Side-chain replacements in a minibinder for a DUF1934 protein

The target, a DUF1934 domain-containing protein from Candidatus Faeciplasma, had this sequence: MRDAIISIKSIQTSGEETDTTEIITEGQYVIVSFDGSLLIRYNETEATGYDGSTTTVNVIDGKWLKMIRTGSSEAELLVELDKKNYCHYNTPFGSLTMGVSAEKVEASYSDEGAHVLAEYIIDVNSLLVGKYSLKIDVRPV

The 82-residue minibinder started as: KVIIRRKRKGGERLKNIFEVLKLFRKVMKEPDEEDKEELKKRLKNLSPKEVFDVIVYYVFGPGIAEGVDDDLDEQEIEEEKQ

Computed backbone of the complex, before any changes:
């Protein structure tokens, strides 16, 4: 994998309120030779709230984005165009299943860096709905 | 070196959600029965939409460092030096 500066900007809207976060961190990326996907990896920190965790993003332009956090905090998100996916989480209070519907999965990447944009909707039973935007920029060092 | 910038445009509702989120993260990292009972009580006082928001922020959102006030526009944190 190649060393890079990774910028992650996320926008989450809940009613009239908006939360925007930008994280600029060191990490790595590679273009996976056997499937042509982009793979991005960075460590989380105490400031991000997930210290002791590593986040991996894997994406194919116009198809899907998968985000996995491993270590002290575990999470998985699959955003796939033309297919609704479900995420399952066990909590101390029970299990939760959330639906993920992709509106946009765009990526451009080369040995000169990468740009990723995903827009998606998360729901529970199609009743509790949220809209999200994730933008990732990768600049090799 | 890590640089983090956060900007929240929200009212009392988002502050309440992030307070519950901080407790949720604590319980998931270091389970404690008193904290679990407090979390359960706080979740019962949230609407179903607010509970959904807490879980989505926990799972998918970049976290907010504990003690960060949403009246601050940006915060930079350097973690590579001793």
């Amino acid at each position: 994998m190649r060393d890079a500066i990774i910028s992650i900007k996320s926008i989450q809207t809940s009613g009239e309120e908006t939360d925007t976060t930008e994280i600029i961190t060191e990490g790595q990326y590679v273009i996976v030779s056997f499937d042509g996907s982009l793979l991005i990896r960075y460590n989380e920190t105490e400031a991000t709230g997930y210290d002791g965790s590593t986040t991996t993003v894997n994406v194919i332009d116009g198809k899907w984005l998968k985000m996995i956090r491993t270590g002290s905090s575990e999470a998985e998100l699959l955003v796939e165009l033309d297919k609704k996916n479900y995420c399952h989480y066990n909590t101390p209070f029970g299990s939760l299943t959330m639906g993920v519907s992709a509106e946009k999965v765009e990526a451009s990447y080369s040995d000169e860096g990468a740009h990723v944009l995903a827009e998606y909707i998360i729901d529970v039973n199609s009743l509790l709905v949220g809209k999200y935007s994730l933008k990732i920029d990768v600049r090799p060092v | 070196k890590v640089i983090i910038r956060r900007k929240r445009k929200g009212g009392e509702r988002l502050k309440n959600i992030f307070e519950v989120l901080k407790l949720f993260r604590k319980v998931m990292k270091e389970p404690d029965e008193e904290d679990k009972e407090e979390l359960k009580k706080r979740l019962k006082n949230l609407s179903p939409k607010e509970v959904f928001d807490v879980i989505v922020y926990y799972v998918f959102g970049p976290g907010i460092a504990e003690g960060v006030d949403d009246d601050l526009d940006e915060q930079e944190i350097e973690e590579e030096k001793q």

The site on the target included a strand running through Glu17 to Glu26, a short helix and loops from Glu44 to Tyr50, and a largely hydrophobic surface including Leu77, Phe93, Leu96, Met98 and Val129. All structures and outcomes described here were computed, and no binding was measured. Each mutant was compared with the reference, meaning the best design up to that point. Replacements always refer to the binder.

The starting design, which could not be placed reliably on the target, received Phe52→Tyr and Val59→Leu in its third helix. The predicted effect was strongly positive, and this mutant became the reference. Tyr52 lay against target Leu96, Val124, Asn125 and Leu127 and hydrogen-bonded to Asn125. Leu59 met target Tyr89, while its backbone bonded to Arg69. Tyrosine plausibly suited a hydrophobic patch with a polar rim, though either replacement could have driven the gain.

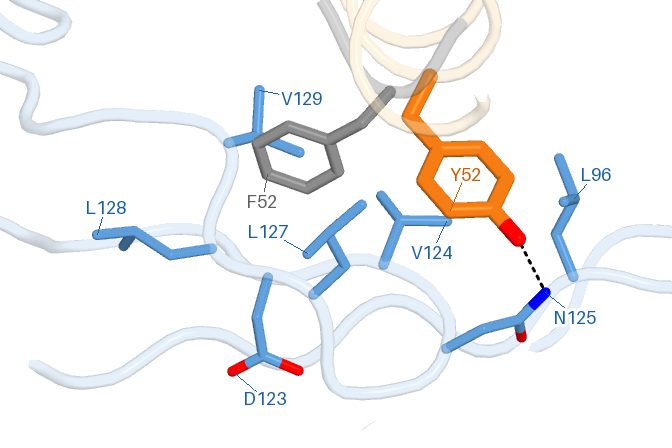
Phe52→Tyr near target Leu96, Val124, Asn125 and Leu127, with the old side chain gray, the new one orange and target residues blue. In every panel, a dashed line is a polar contact in that particular model; some don't hold up in repeat predictions, and the text doesn't count them.

Val56→Pro and Phe60→Met changed the same helix. Val56 had rested on target Ile122 and Val129, and Phe60 on Ala75, Glu76, Leu77 and Met98. This was a much poorer predicted binder and was dropped. No dependable pose remained. Proline, lacking a backbone NH, may have disrupted the helix, and flexible methionine may have filled the ring's place poorly.

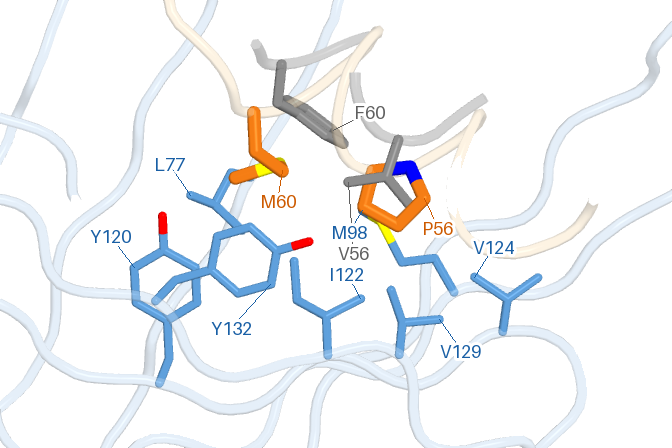
Val56→Pro and Phe60→Met among target Leu77, Met98, Ile122 and Val129.

Arg5→Lys, in the binder's first strand, was combined with Leu59→Ile. Arg5 had held target Glu22 through both a backbone hydrogen bond and a salt bridge, and Leu59 had touched Tyr89 and Arg69. The pair was predicted to be damaging, so the reference stayed. Ile59 preserved leucine's contacts, but Lys5 kept only the backbone bond. The missing salt bridge was the likelier cause, perhaps because lysine has less reach than arginine.

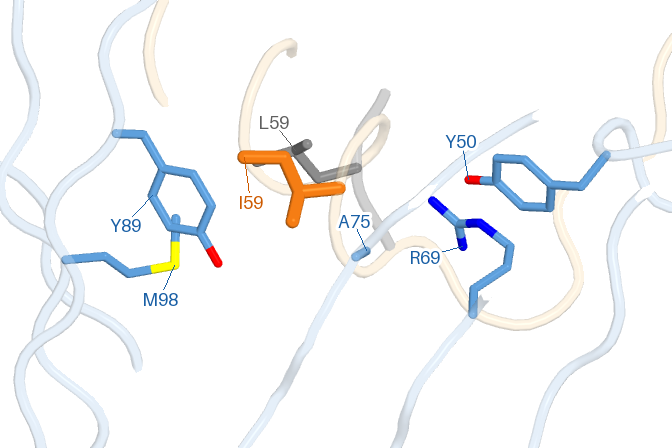
Leu59→Ile beside target Arg69 and Tyr89.

Lys40→Tyr altered a second-helix residue with no consistent target contact, and Pro62→Lys a loop residue that leaned on target Thr21. The mutant was a much better predicted binder and became the reference. Tyr40 reached target Phe93. Lys62 formed a salt bridge with target Glu44, hydrogen-bonded to Tyr42, lay along Ile23 and bonded to Thr21 through its backbone. The binder's Phe60 backbone also gained a bond to target Tyr50. Lysine's long stem and charged tip seemed well matched to this mixed surface, although Tyr40 may have contributed too.

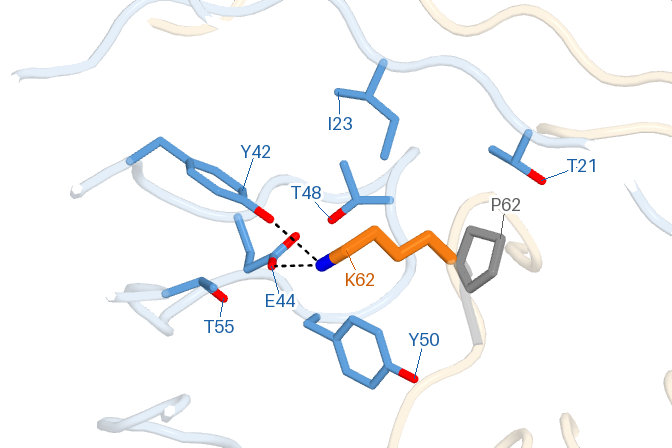
Pro62→Lys among target Thr21, Ile23, Tyr42 and Glu44.

Tyr52→Met removed the ring at target Leu96, Val124, Asn125 and Leu127, while Val68→Lys changed a loop residue that only grazed Ala47. The predicted effect was strongly negative, and neither was kept. Met52 retained Leu96 and Val124 but lost Leu127 and the bond to Asn125. Lys68 found no lasting partner, and binder Lys49 slipped off Leu127. This suggested that tyrosine's breadth and hydroxyl mattered, though the replacements were not separated.

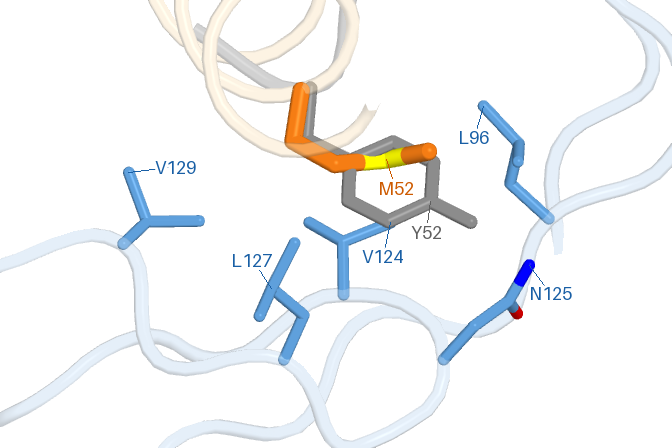
Tyr52→Met near target Leu96, Val124, Asn125 and Leu127.

Ala65→Thr enlarged a loop residue that sat against target Ala47. It was predicted to be advantageous and entered the reference. Thr65 only brushed target Glu46 through Gly49, but binder Lys62 now also lay against target Tyr50. The benefit may have been indirect, through a small adjustment of the loop.

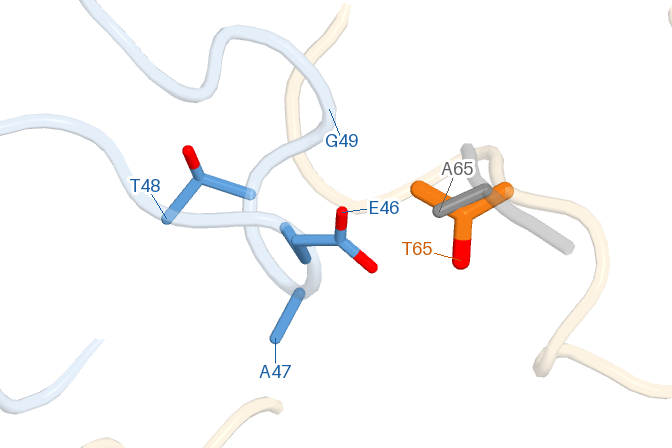
Ala65→Thr beside target Glu46, Ala47, Thr48 and Gly49.

Ile3→Leu and Arg5→Phe affected strand residues whose backbones paired with target Ile24 and Glu22, with Arg5 also providing its salt bridge. The result was a poorer predicted binder, which was set aside. Both backbone pairings survived, and a few contacts appeared elsewhere. Phe5 rested against Glu22 but could not complement its charge, again pointing to the salt bridge.

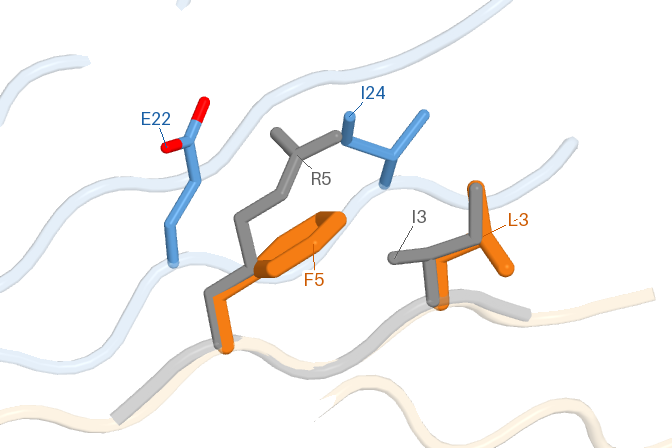
Ile3→Leu and Arg5→Phe opposite target Ile24 and Glu22.

Arg13→Tyr and Leu14→Tyr put rings into the first helix. Arg13 had formed a salt bridge with target Glu17, and Leu14 had skimmed Glu17, Thr18 and Asp19. The pair was predicted to be tolerated, without displacing the reference. Tyr13 still touched Glu17, while Tyr14 settled onto all three residues and hydrogen-bonded to target Gln12 and the Glu17 backbone. These gains may have offset the lost salt bridge and some lost packing by binder Arg6, Arg8 and Lys49.

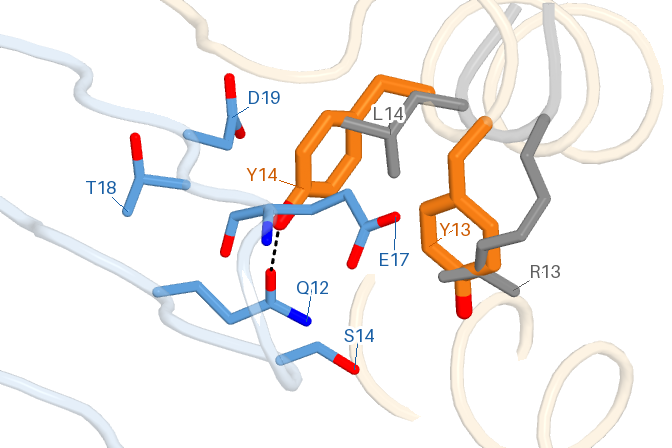
Arg13→Tyr and Leu14→Tyr near target Gln12, Glu17, Thr18 and Asp19.

Gly61→Ser added a side chain where the binder's loop backbone bonded to target Tyr50. The predicted effect was negative, and glycine stayed. That bond persisted and binder Lys62 gained contacts, but Arg6 lost target Thr21 and Tyr52 lost Leu96. Even a small side chain may have nudged the binder out of position.

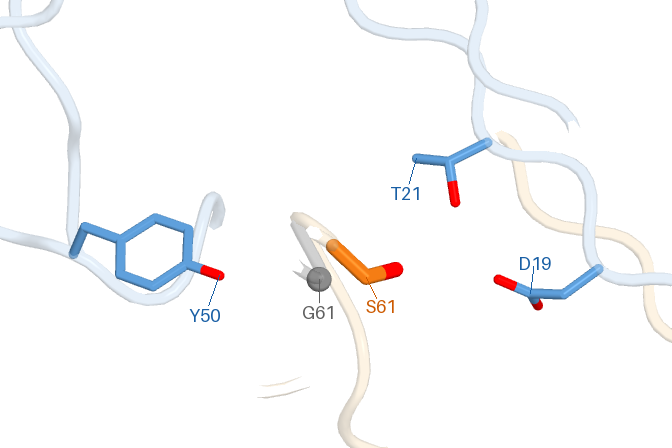
Gly61→Ser near target Asp19, Thr21 and Tyr50.

Arg8→Lys changed a strand residue lying against target Asp19. The prediction was essentially unchanged, so the reference stood. Lys8 made the same contact, suggesting that either long, positive side chain could serve.

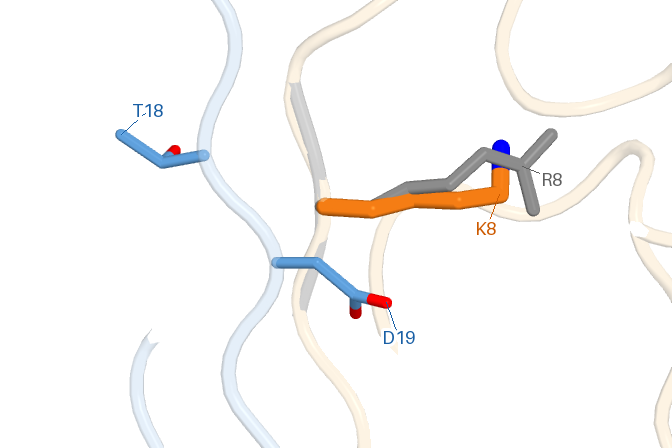
Arg8→Lys beside target Thr18 and Asp19.

Arg13→Ser shortened the partner of target Glu17, and Phe60→Ile removed the ring that met Ala75, Glu76, Leu77 and Met98. Together they were predicted to be damaging and were discarded. Ser13 hardly reached Glu17. Ile60 held target Leu77 and Met98 and added Ile122, but lost Ala75, Glu76 and the backbone bond to Tyr50. Binder Arg6 also let go of target Asp19 and Thr21. Isoleucine may have been too compact, though Ser13 could have shared the blame.

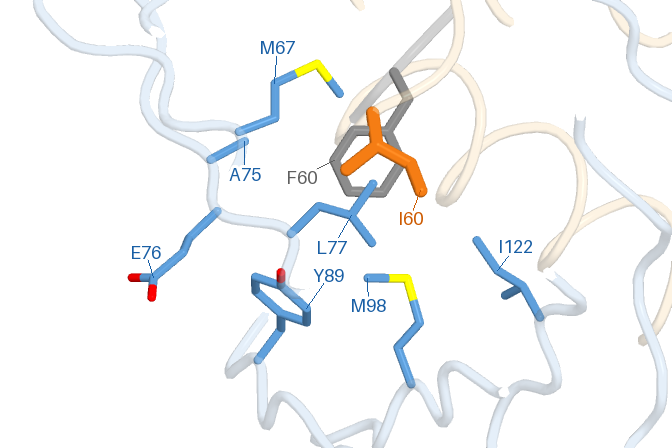
Phe60→Ile among target Ala75, Glu76, Leu77, Met98 and Ile122.

Ile64→Phe changed a loop residue in slight contact with target Asp19. It came with Glu79→Lys in the second strand, where glutamate had hydrogen-bonded to target Thr45 and the backbone of Glu46 and Ala47. This poorer predicted binder was not retained. Phe64 remained peripheral, and Lys79 touched Thr45 and Glu46 without those bonds. A carboxylate can accept hydrogen bonds from backbone NH groups at the start of a helix, which lysine's side chain cannot, and this probably mattered.

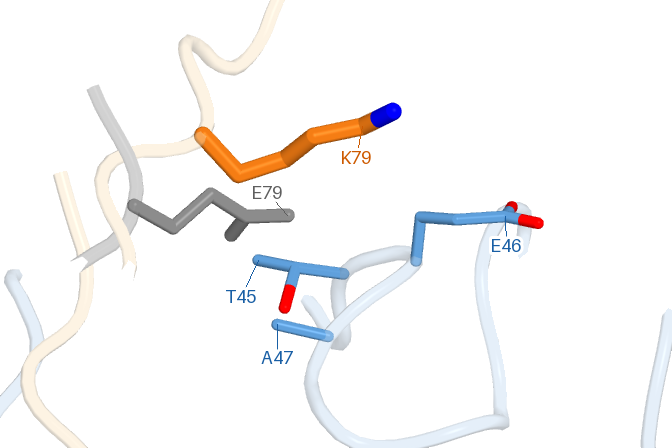
Glu79→Lys beside target Thr45, Glu46 and Ala47.

Arg5→Met, made alone, removed the charge facing target Glu22. The predicted effect was negative, and arginine stayed. Met5 kept the backbone pairing without the salt bridge. Lysine and phenylalanine had shown the same pattern, and this single replacement gave firmer grounds for thinking the bridge important.

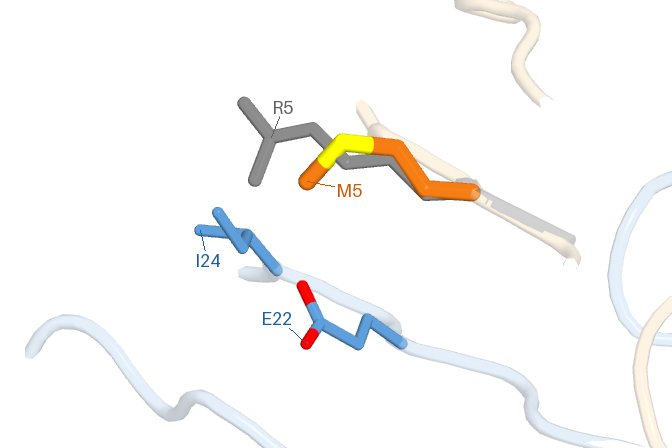
Arg5→Met near target Glu22 and Ile24.

Tyr58→Phe removed a hydroxyl from a helix residue whose backbone bonded to target Tyr50, and Glu79→Asp shortened the acid that bonded to Thr45, Glu46 and Ala47. The combination was predicted to be damaging and was not carried forward. Phe58 kept its backbone bond, whereas Asp79 merely touched Thr45. Charge alone seemed insufficient without glutamate's reach, although Phe58 was not tested separately.

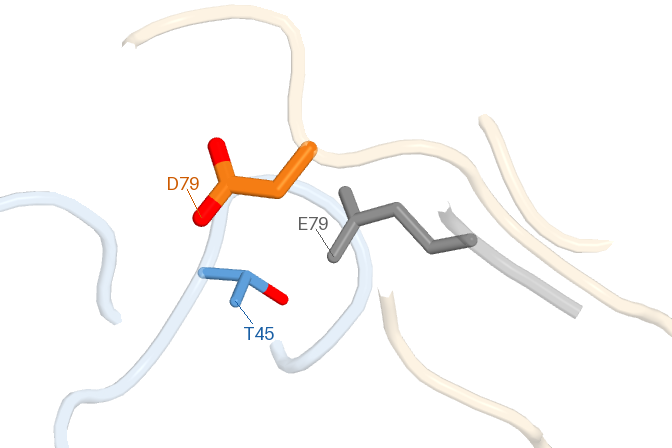
Glu79→Asp beside target Thr45, with the old binder laid onto the new pose.

Leu43→Ile reshaped a second-helix side chain resting on target Phe93. It was predicted to be tolerated, and the reference was left as it was. Ile43 met the same ring, so this contact apparently accepted either branching pattern.

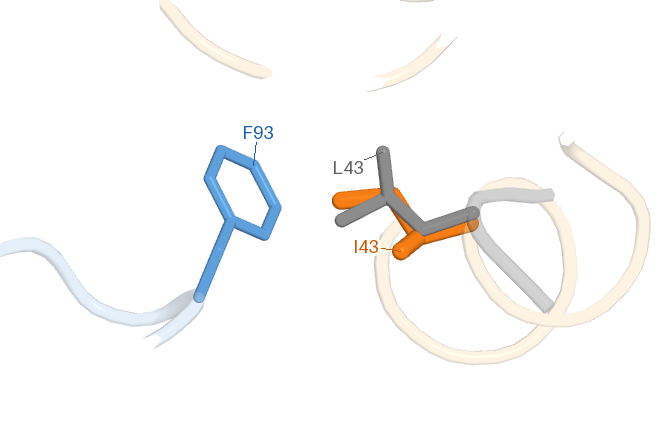
Leu43→Ile against target Phe93.

Lys9→Glu reversed a charge where the binder's strand paired with target Thr18, and Arg13→Trp replaced the salt-bridge partner of Glu17. The mutant was a poorer predicted binder and was dropped. The strand pairing held, and Trp13 lay against Glu17 and hydrogen-bonded to it, but binder Arg6, Arg8 and Val56 lost some packing. Since a ring at position 13 had been tolerated alongside Tyr14, the cost may partly have come from placing Glu9 near an acidic target strand.

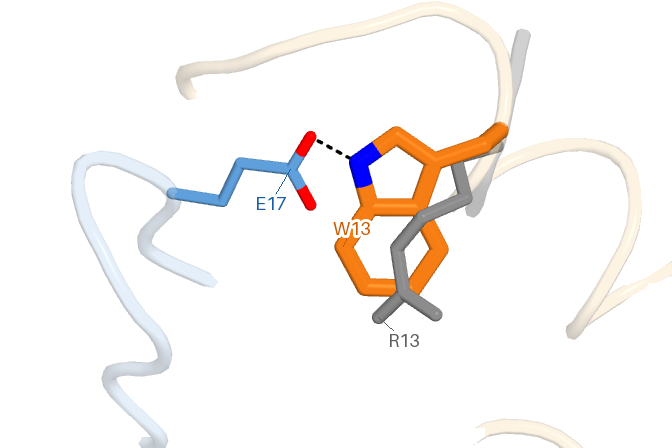
Arg13→Trp beside target Glu17.

Arg13→Gln also removed the charge opposite target Glu17, and it was joined by Gly63→Asp, at a loop residue paired backbone to backbone with Thr48. The predicted effect was strongly negative, so the reference remained. Gln13 scarcely met Glu17, while Asp63 kept the backbone bond. The contacts did not explain so large a loss. Aspartate may have strained a turn suited to glycine, or been repelled by the acidic surface.

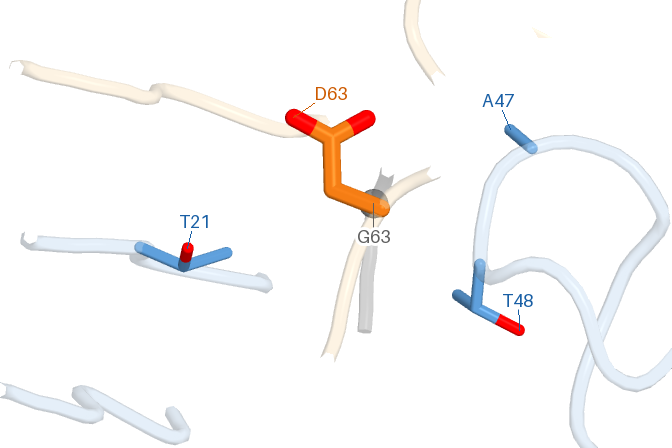
Gly63→Asp near target Thr21, Ala47 and Thr48.

Ile55→Val trimmed a third-helix residue that touched target Leu96. The predicted effect was neutral, and the replacement was not adopted. Val55 still reached Leu96, so the extra carbon seemed dispensable.

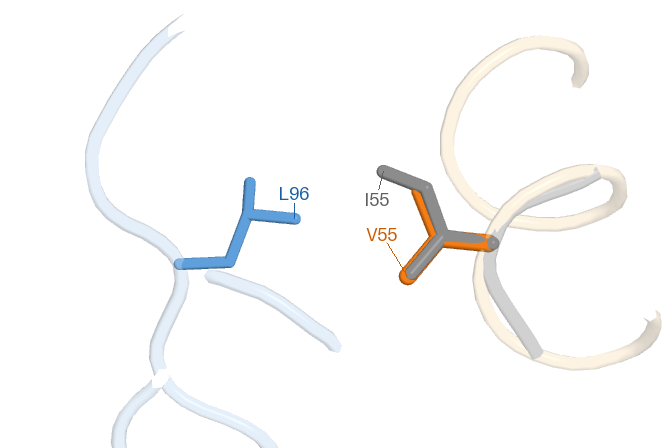
Ile55→Val against target Leu96.

Arg6→Trp replaced a strand residue that formed a salt bridge with target Asp19 and both touched and hydrogen-bonded to Thr21. It was predicted to be severely damaging and was rejected. Trp6 made only glancing contact with Thr20 and Thr21, and binder Lys62 lost its packing against target Tyr50. Binder Arg8 took up a salt bridge with Asp19, evidently without compensating. A bulky, neutral ring probably fitted this polar spot poorly.

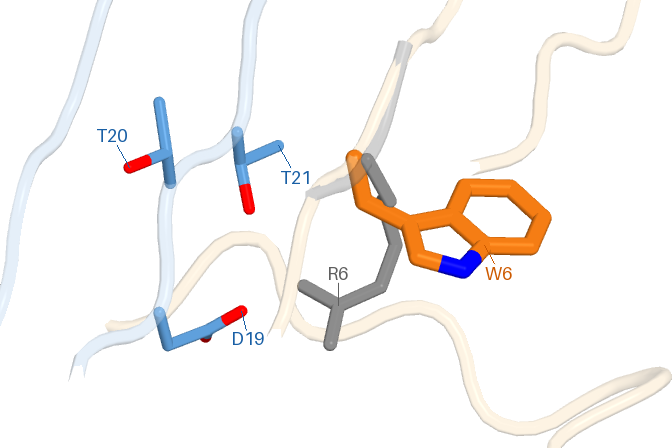
Arg6→Trp near target Asp19, Thr20 and Thr21.

The best design overall carried Lys40→Tyr, Phe52→Tyr, Val59→Leu, Pro62→Lys and Ala65→Thr. It was a far better predicted binder than the start and had a confidently modelled interface, although Tyr40 and Thr65 were not among its firm contacts. Its sequence was: KVIIRRKRKGGERLKNIFEVLKLFRKVMKEPDEEDKEELYKRLKNLSPKEVYDVIVYYLFGKGITEGVDDDLDEQEIEEEKQ

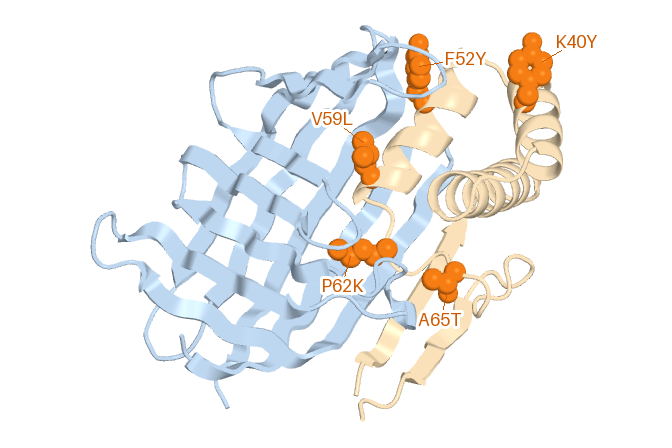
The final complex, with the target pale blue, the binder pale orange and side chains that differ from the start shown as orange spheres.

The predictions favored a binder strand paired with target Thr18 to Ile24, carrying arginine at positions 5 and 6 to meet Glu22 and Asp19. They also favored a third helix covering the hydrophobic surface, with Tyr52 by target Leu96 and Asn125, Val56 by Ile122 and Val129, Leu59 by Tyr89, and Phe60 by Leu77 and Met98. The preferred loop had glycine at 61 and 63, lysine at 62 for target Glu44 and Tyr42, and threonine at 65. Position 79 appeared to need glutamate's length and charge to reach target Thr45 to Ala47. Conservative replacements were tolerated at binder positions 8, 43 and 55.

The clearest changes to avoid, each made alone, were the loss of arginine at 5 or 6 and a side chain at 61. Paired replacements also argued, less directly, against proline in the third helix, removing the ring at 52 or 60, and adding acids at 9 or 63 beside this already acidic target.